# A two-helix minibinder against a Pedobacter aldehyde dehydrogenase

The binder covered a mixed surface on the NAD+-dependent aldehyde dehydrogenase of Pedobacter: a largely nonpolar helix face, the strand beside it, part of another helix, and the surrounding loops.

Target sequence: MPAKGKIITSDGDLEKAAGIIVREKFLHAGQHCAAPDYVLVQEKQKNAFVAQLMLKTRDLYLENSYELNMDRYCRIKNDVHFERLRQILNNAVRQGAAMVMGGTFNAPERIFHPTIFTDVPDEREILKEEIFGPILFVLTYQHMDELVHHSDLNADLTTGR

Starting binder, 63 residues: MDDLTIEQAKDAQAILSFKFIKNLEFFAKMSDDTLEEKFEKFKKRSKDFQDAAIKRLEKELKQ

Computed backbone of the complex, before any changes:
């Protein structure tokens, strides 16, 4: 299945949008159909938005700012899917994407930390396949009108209401 | 060390991320230029640890 995205409008509330994305993404460790695989944000707003993503993830899923709250977080469903997620992580790192949060895991317990990548050099691989796990890619656009003509994006708009 | 082990590189990355998150609210409230500067420095340092882990992994896979 193709990757699912969210588009953050340039006039939206970045903090509220980040809260919505984090809740949708990391519920059940991303193992549900509504979980976004990537988010598109205006390039000028990228670091501010990613900062909000990190803060919201900390607030919802980390205890004492660093330990996973396993009352609110899930394990990966099986070892095959866990290894698939490890390969996605390794490929993103090899490509040169910036891992700003997460990237740690406990393989015996199938715990994969919420993981956020930004500055993705080649977006094409990310768009091909649903992740179905707790790895979120932050992608960028320059102007909203370039997204209107992108018929191969499987993405919804969010404004942070 | 010149060559960090994969585990050491991941531990260093986790510590770097924890320290950055701890200060992030302050950076985000100061100015856009301050947040941008601190975030880019964080990403560069994180990338250095990622690169070290990749080099170690590739060396181990060739054996």
């Amino acid at each position: 299945m193709p990757a699912k995205g969210k588009i953050i409008t340039s006039d939206g509330d970045l903090e509220k949008a980040a809260g919505i994305i984090v809740r949708e993404k990391f519920l059940h460790a991303g193992q549900h159909c509504a979980a976004p695989d990537y988010v598109l944000v205006q390039e000028k707003q990228k670091n501010a938005f990613v900062a909000q993503l990190m803060l919201k993830t900390r607030d919802l899923y980390l205890e004492n700012s660093y330990e996973l709250n396993m009352d609110r977080y899930c394990r990966i469903k099986n070892d095959v899917h866990f290894e698939r997620l490890r390969q996605i992580l390794n490929n993103a790192v090899r490509q040169g994407a910036a891992m700003v949060m997460g990237g740690t895991f406990n393989a015996p317990e199938r715990i994969f930390h919420p993981t956020i990548f930004t500055d993705v050099p080649d977006e094409r691989e990310i768009l091909k396949e649903e992740i179905f796990g707790p790895i979120l890619f932050v992608l960028t656009y320059q102007h909203m009108d370039e997204l209107v003509h992108h018929s191969d994006l499987n993405a919804d708009l969010t404004t942070g209401r | 060390m010149d060559d960090l082990t994969i585990e050491q590189a991941k531990d260093a990355q986790a510590i770097l991320s924890f320290k950055f998150i701890k200060n992030l609210e302050f950076f985000a409230k100061m100015s856009d230029d301050t947040l941008e500067e601190k975030f880019e420095k964080f990403k560069k340092r994180s990338k250095d640890f990622q690169d070290a882990a990749i080099k170690r992994l590739e060396k181990e896979l060739k054996q």

Target residues Ala51, Met54, Leu55, Val100 and Met101 formed a hydrophobic patch. The binder met it with Phe20, Ile21 and Leu24 from helix 1, and Phe39 and Phe42 from helix 2. Around the patch, binder Glu25, Lys43 and Glu58 made salt bridges to target Arg58, Asp119 and Arg94, respectively.

All structures and binding changes here were computed, not measured. Each candidate was built from and compared with the working design, the best binder up to that point.

## 1. S46Q

S46Q, in helix 2, was predicted to boost binding and entered the working design. Glutamine kept serine's hydrogen bond to the backbone of target Met99, and binder Gln50 gained one to the same residue. Glutamine's long amide suits exposed strand backbone, though the benefit may have come indirectly through Gln50.

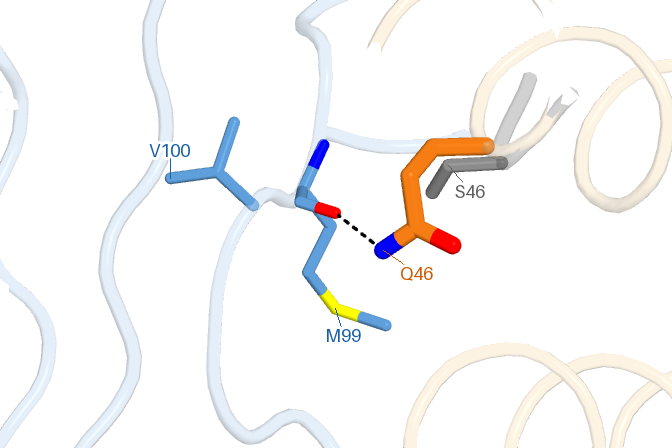
S46Q beside target Met99 and Val100, with the old side chain gray, the new one orange and target residues blue. Each close-up shows one of several predicted models, with close polar atoms joined by dashes; the description keeps to bonds found in a majority of the models.

## 2. K10H, F18W, E36I

With K10H and F18W in helix 1 and E36I in helix 2, computed binding went down sharply. His10 reached target Leu89 and Met99, and Trp18 spread from target Tyr66 onto Leu62, Ser65 and Met101. Ile36, however, lost glutamate's hydrogen bond to target Asn47. Added packing did not guarantee improvement, and no single mutation could be blamed.

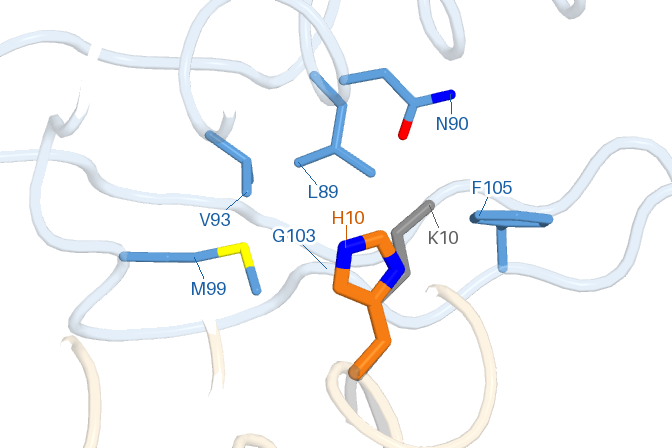
K10H near target Leu89, Met99 and Phe105.

## 3. F18I, I21V, K43W

The candidate combining F18I, I21V and K43W ranked far worse. It could not be placed reliably on the target, so only the old contacts offered clues. Tryptophan could not replace Lys43's salt bridge to target Asp119, and the smaller helix 1 residues may have loosened packing on target Tyr66, Met54 and Met101.

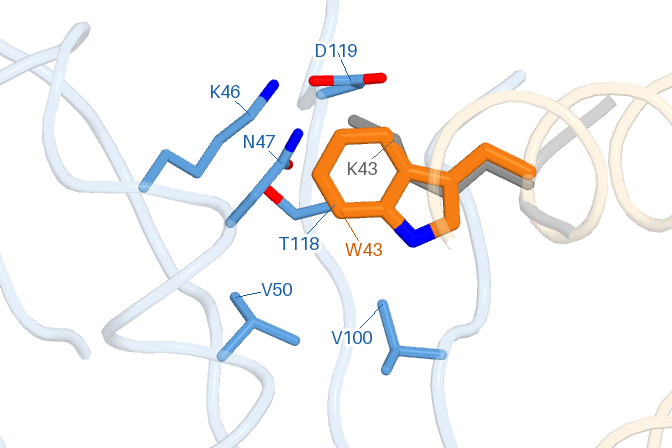
K43W near target Asn47, Val100 and Asp119.

## 4. F20Y, L24M, F39I

Together, F20Y, L24M and F39I were computed to be strongly unfavorable, and the binding geometry became uncertain. All three original residues had rested against target Met54, with Phe39 also covering target Asn47, Val50 and Ala51. The replacements were still largely hydrophobic, suggesting that shape mattered on this patch.

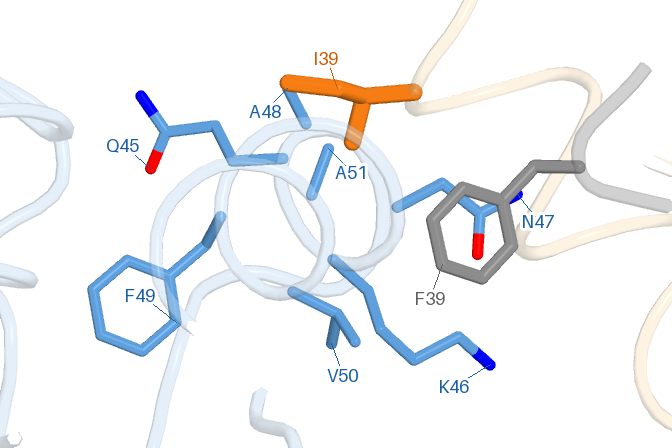
F39I laid onto the earlier design's pose, near target Asn47, Val50 and Ala51.

## 5. A14K, F18K, K47R

A14K, F18K and K47R made a candidate that was superior by the score, and all three were kept. In helix 1, Lys14 reached where alanine had not, lying against target Tyr66 and pairing with Glu67. Lys18 preserved phenylalanine's contact with that tyrosine, which binder Ile21 now joined. In helix 2, Arg47 stayed on target Ala98 and added a salt bridge to Asp119. Matching these acidic residues plausibly helped, although the individual effects were not separated.

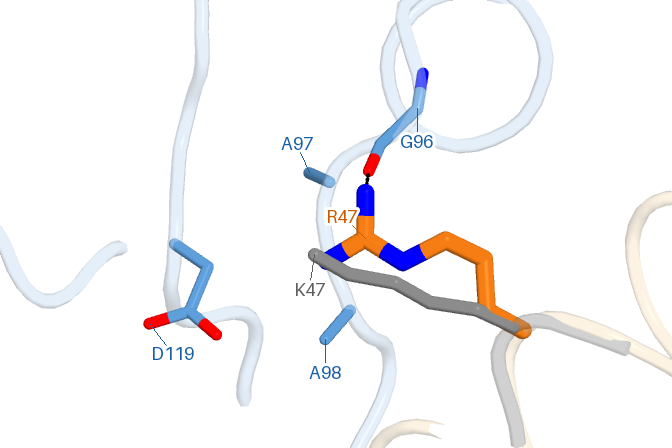
K47R near target Ala98 and Asp119.

## 6. K10M

K10M, in helix 1, was predicted to diminish binding. Lysine had only grazed target Phe105, whereas methionine settled on target Leu89. Nearby contacts were reshuffled: binder Lys14 left target Tyr66, binder Lys22 reached it, and binder Lys18 paired with target Glu67. These exchanges did not clearly explain the decline.

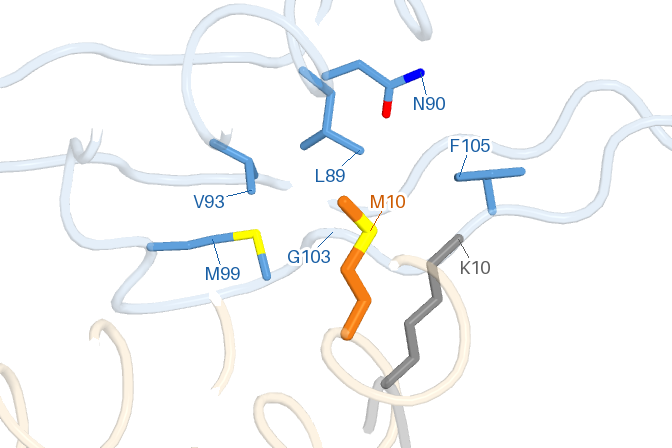
K10M near target Leu89 and Phe105.

## 7. A28L

Computed binding went up with A28L, which joined the working design. Alanine at this helix 1 position had made no consistent contact, but leucine reached target Ala51. It probably extended the hydrophobic contact made by binder Leu24, one turn away.

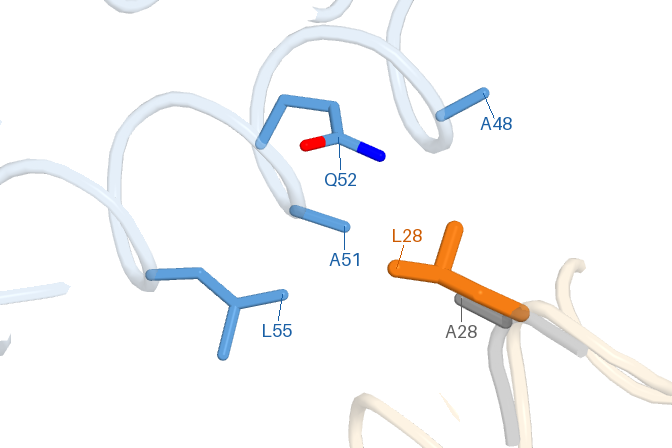
A28L near target Ala48, Ala51, Gln52 and Leu55.

## 8. K10L, Q13E, L24K

The helix 1 mutations K10L, Q13E and L24K were together far inferior by the score, and gave no dependable bound structure. Lys10 and Gln13 had been marginal contacts, while Leu24 had sat on target Ala51, Met54 and Leu55. Placing a charge against that nonpolar surface was a likely cost, though it was not tested alone.

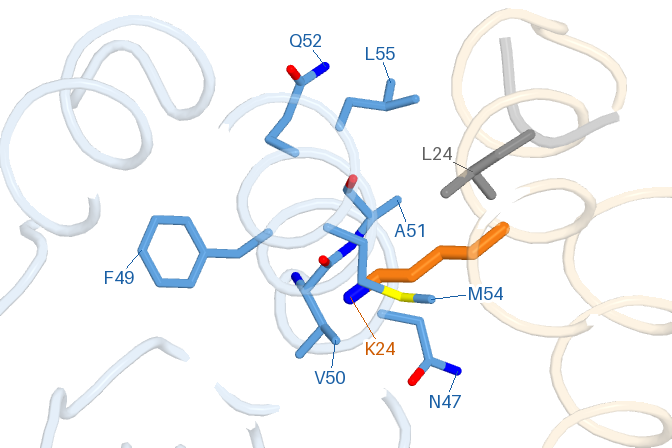
L24K laid onto the earlier design's pose, near target Ala51, Met54 and Leu55.

## 9. A53M

A53M, in helix 2, ranked worse. Neither side chain made steady contact with the target, so the effect appeared indirect. Binder Ser17 replaced Ile21 against target Tyr66, and binder Gln46 lost its hydrogen bond to the backbone of target Met99.

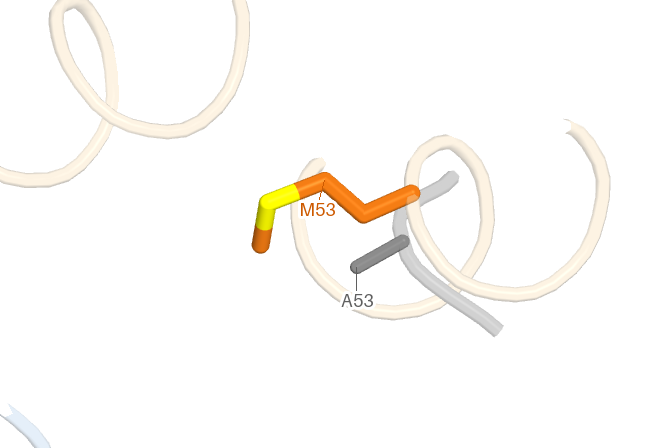
A53M, with no target residue close enough to be drawn.

## 10. L35I

L35I was predicted to diminish binding greatly, leaving the binder's placement unresolved. Leu35, in helix 2, had rested on target Ala48. Isoleucine branches closer to the backbone and suits helices somewhat less well, but the contacts did not explain so large an effect.

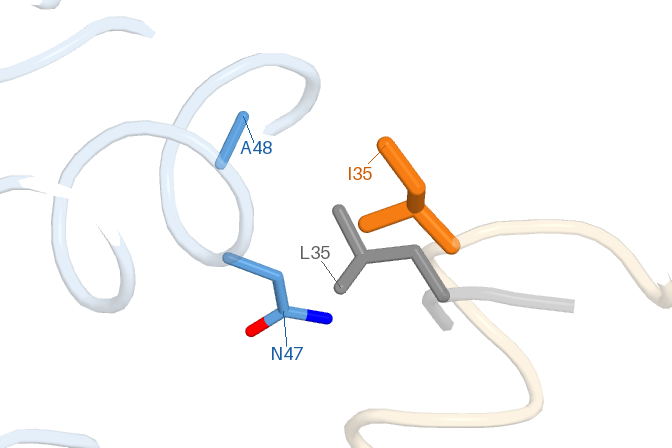
L35I near target Asn47 and Ala48.

## 11. L24W, F42W, R47N

Computed binding went down steeply with L24W, F42W and R47N, and no trustworthy complex emerged. Leu24 and Phe42 had met target Met54 from different helices, and tryptophans may have overcrowded that space. The shorter Asn47 of the binder may also have missed target Ala98 and the Gly96 backbone, which arginine had reached.

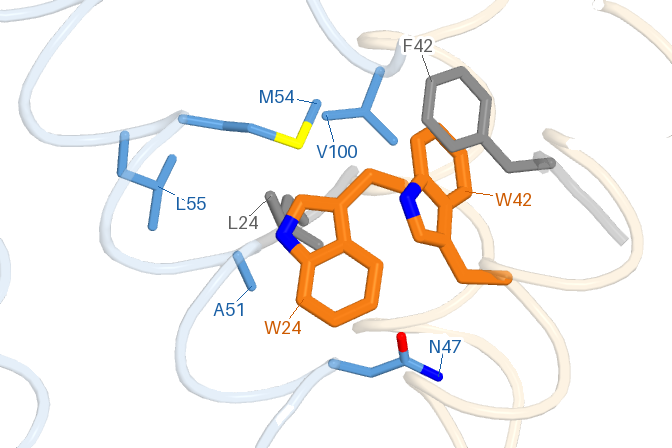
L24W and F42W laid onto the earlier design's pose, near target Ala51, Met54, Leu55 and Val100.

## 12. Q13W

Q13W, in helix 1, was computed to be unfavorable. Tryptophan lay against target Met99, which glutamine had only brushed. Among other rearrangements, binder Phe42 left target Met54 and binder Gln50 lost its hydrogen bond to the backbone of target Ala97. Those losses may have outweighed the new packing.

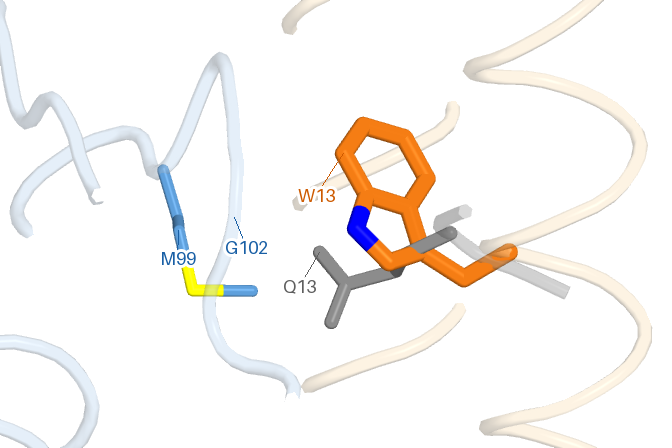
Q13W near target Met99 and Gly102.

## 13. K10R, E36A, E40L

K10R, E36A and E40L left computed binding essentially unchanged and were not kept. Arg10, like lysine, only skimmed target Phe105. Replacing the helix 2 glutamates removed their hydrogen bonds to target Asn47, but also took Glu40's negative charge away from target Asp119. Losses and gains may have cancelled; either way, those hydrogen bonds appeared dispensable in this combination.

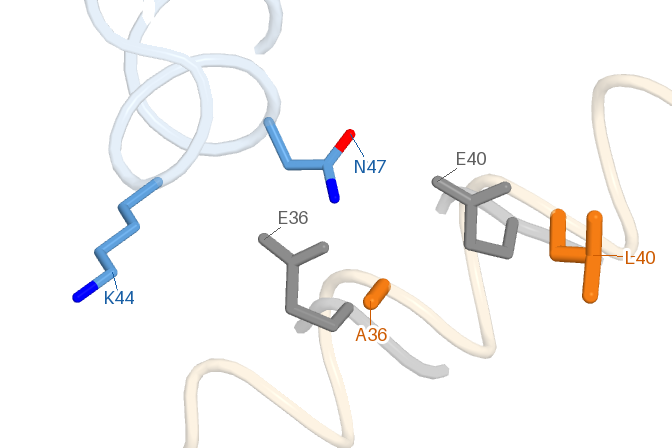
E36A and E40L near target Lys44 and Asn47.

## 14. L28F

L28F ranked far worse. Where leucine had touched target Ala51, phenylalanine lay among target Met54, Leu55, Arg58, Ser65 and Met101, and the binder shifted. Binder Phe20 and Ile21 came off target Met54, and binder Lys18 off target Tyr66. Since leucine had improved on alanine here, the position seemed to favor moderate bulk over a large ring.

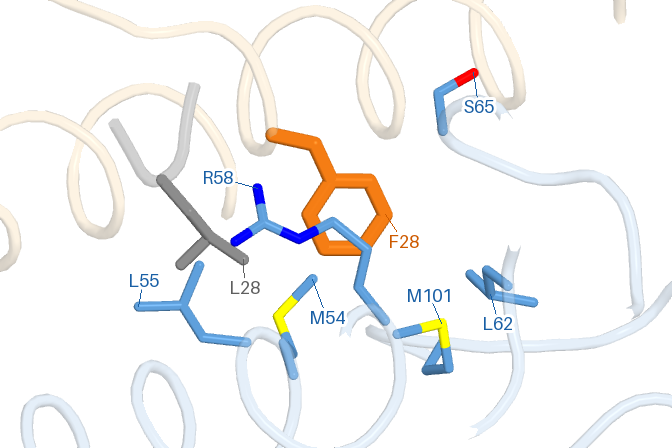
L28F with the old binder laid onto the new pose, near target Met54, Leu55, Arg58 and Met101.

## 15. Q13R

Q13R was markedly inferior by the score, with no reliable binding arrangement. Glutamine's slight contact with target Met99 did not account for this. Given the tryptophan result, larger side chains may have been hard to accommodate at this helix 1 position.

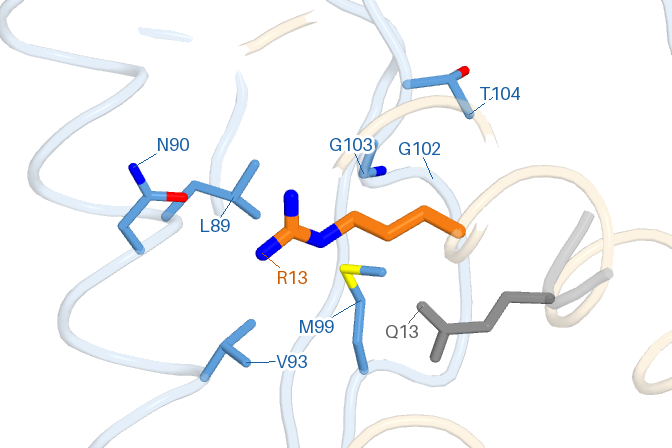
Q13R laid onto the earlier design's pose, near target Met99, Gly102 and Gly103.

## 16. Q50N

Q50N, in helix 2, was computed to be highly unfavorable, and the binder's position became uncertain. Gln50 had leaned on target Val93 while hydrogen bonding to the backbone of target Ala97 and Met99. Asparagine carries the same amide on a chain one carbon shorter, so insufficient reach was the likely problem.

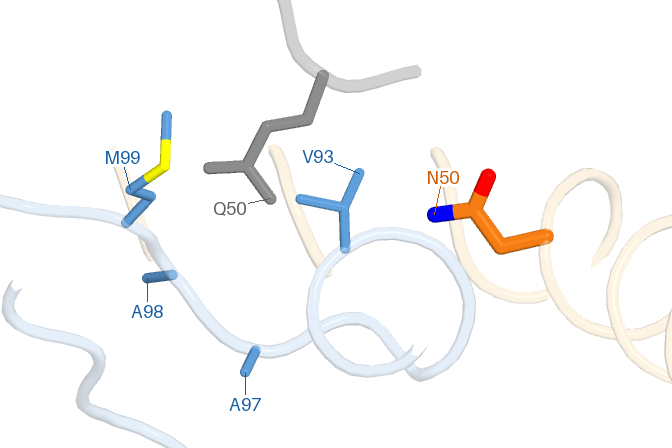
Q50N laid onto the earlier design's pose, near target Val93, Ala97 and Met99.

## 17. S17Q, F42L, A53M

S17Q, F42L and A53M were together predicted to boost binding and were carried forward. In helix 1, Ser17 had hydrogen bonded to the backbone of target Val100. Gln17 bonded instead to that of target Gly102 and also lay against Tyr66 and Met101. In helix 2, Leu42 kept phenylalanine's contact with target Val100 but not Met54, while Met53 reached target Phe105.

Binder Lys10 and Gln13 gained hydrogen bonds to the backbone of target Phe105 and Gly103, respectively. A closer fit along this loop may have outweighed packing lost elsewhere, including that of binder Ile21 on target Met54. No single mutation could take the credit: A53M had ranked worse alone, so it either behaved differently here or its partners offset its cost.

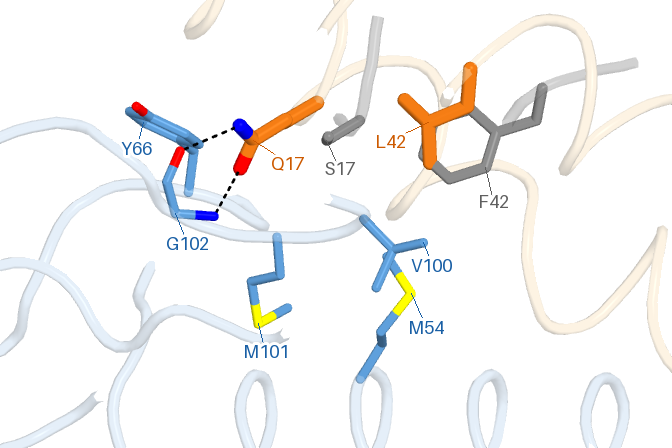
S17Q and F42L near target Met54, Tyr66, Val100, Met101 and Gly102.

## The final design

Candidate 17 was the best overall and ranked far better than the start, with a confidently predicted interface. It carried A14K, S17Q, F18K, A28L, F42L, S46Q, K47R and A53M.

Final sequence: MDDLTIEQAKDAQKILQKKFIKNLEFFLKMSDDTLEEKFEKLKKRQRDFQDAMIKRLEKELKQ

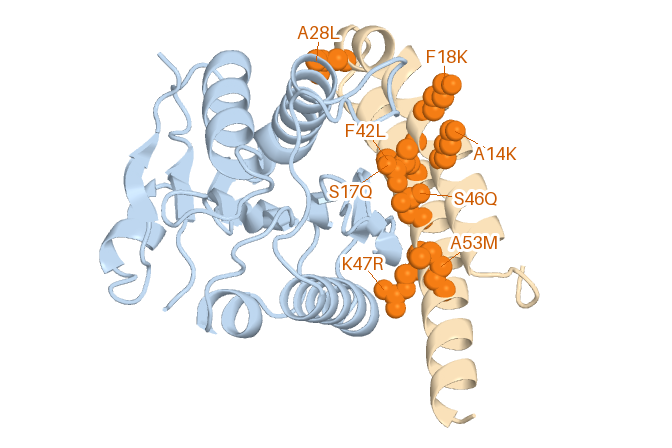
The final complex, with the target pale blue, the binder pale orange and side chains that differ from the start as orange spheres.

## What this target wants from a binder

The predictions favored a closely fitted hydrophobic center, with binder Phe20, Ile21, Leu24, Leu28, Phe39 and Leu42 covering the patch around target Ala51, Met54, Val100 and Met101. At its edge, binder position 35 favored leucine over isoleucine.

Along the target's strand and following loop, they favored glutamines able to reach the backbone, at binder positions 13, 17 and 50 in the final model. Glutamine also beat serine at position 46, although its own hydrogen bond did not persist. Binder Lys10 and Met53 lay against target Phe105. Complementary charges lined the rim, where binder Lys14, Glu25, Lys43 and Glu58 paired with target Glu67, Arg58, Asp119 and Arg94, respectively.

As single mutations, the predictions disfavored tryptophan or arginine at binder position 13, phenylalanine at 28, a shorter amide at 50, and methionine at 10 or 53. Every combination that replaced Leu24 also ranked far worse. New contacts alone were a poor guide, so each is best weighed against what it displaces elsewhere in the predicted interface.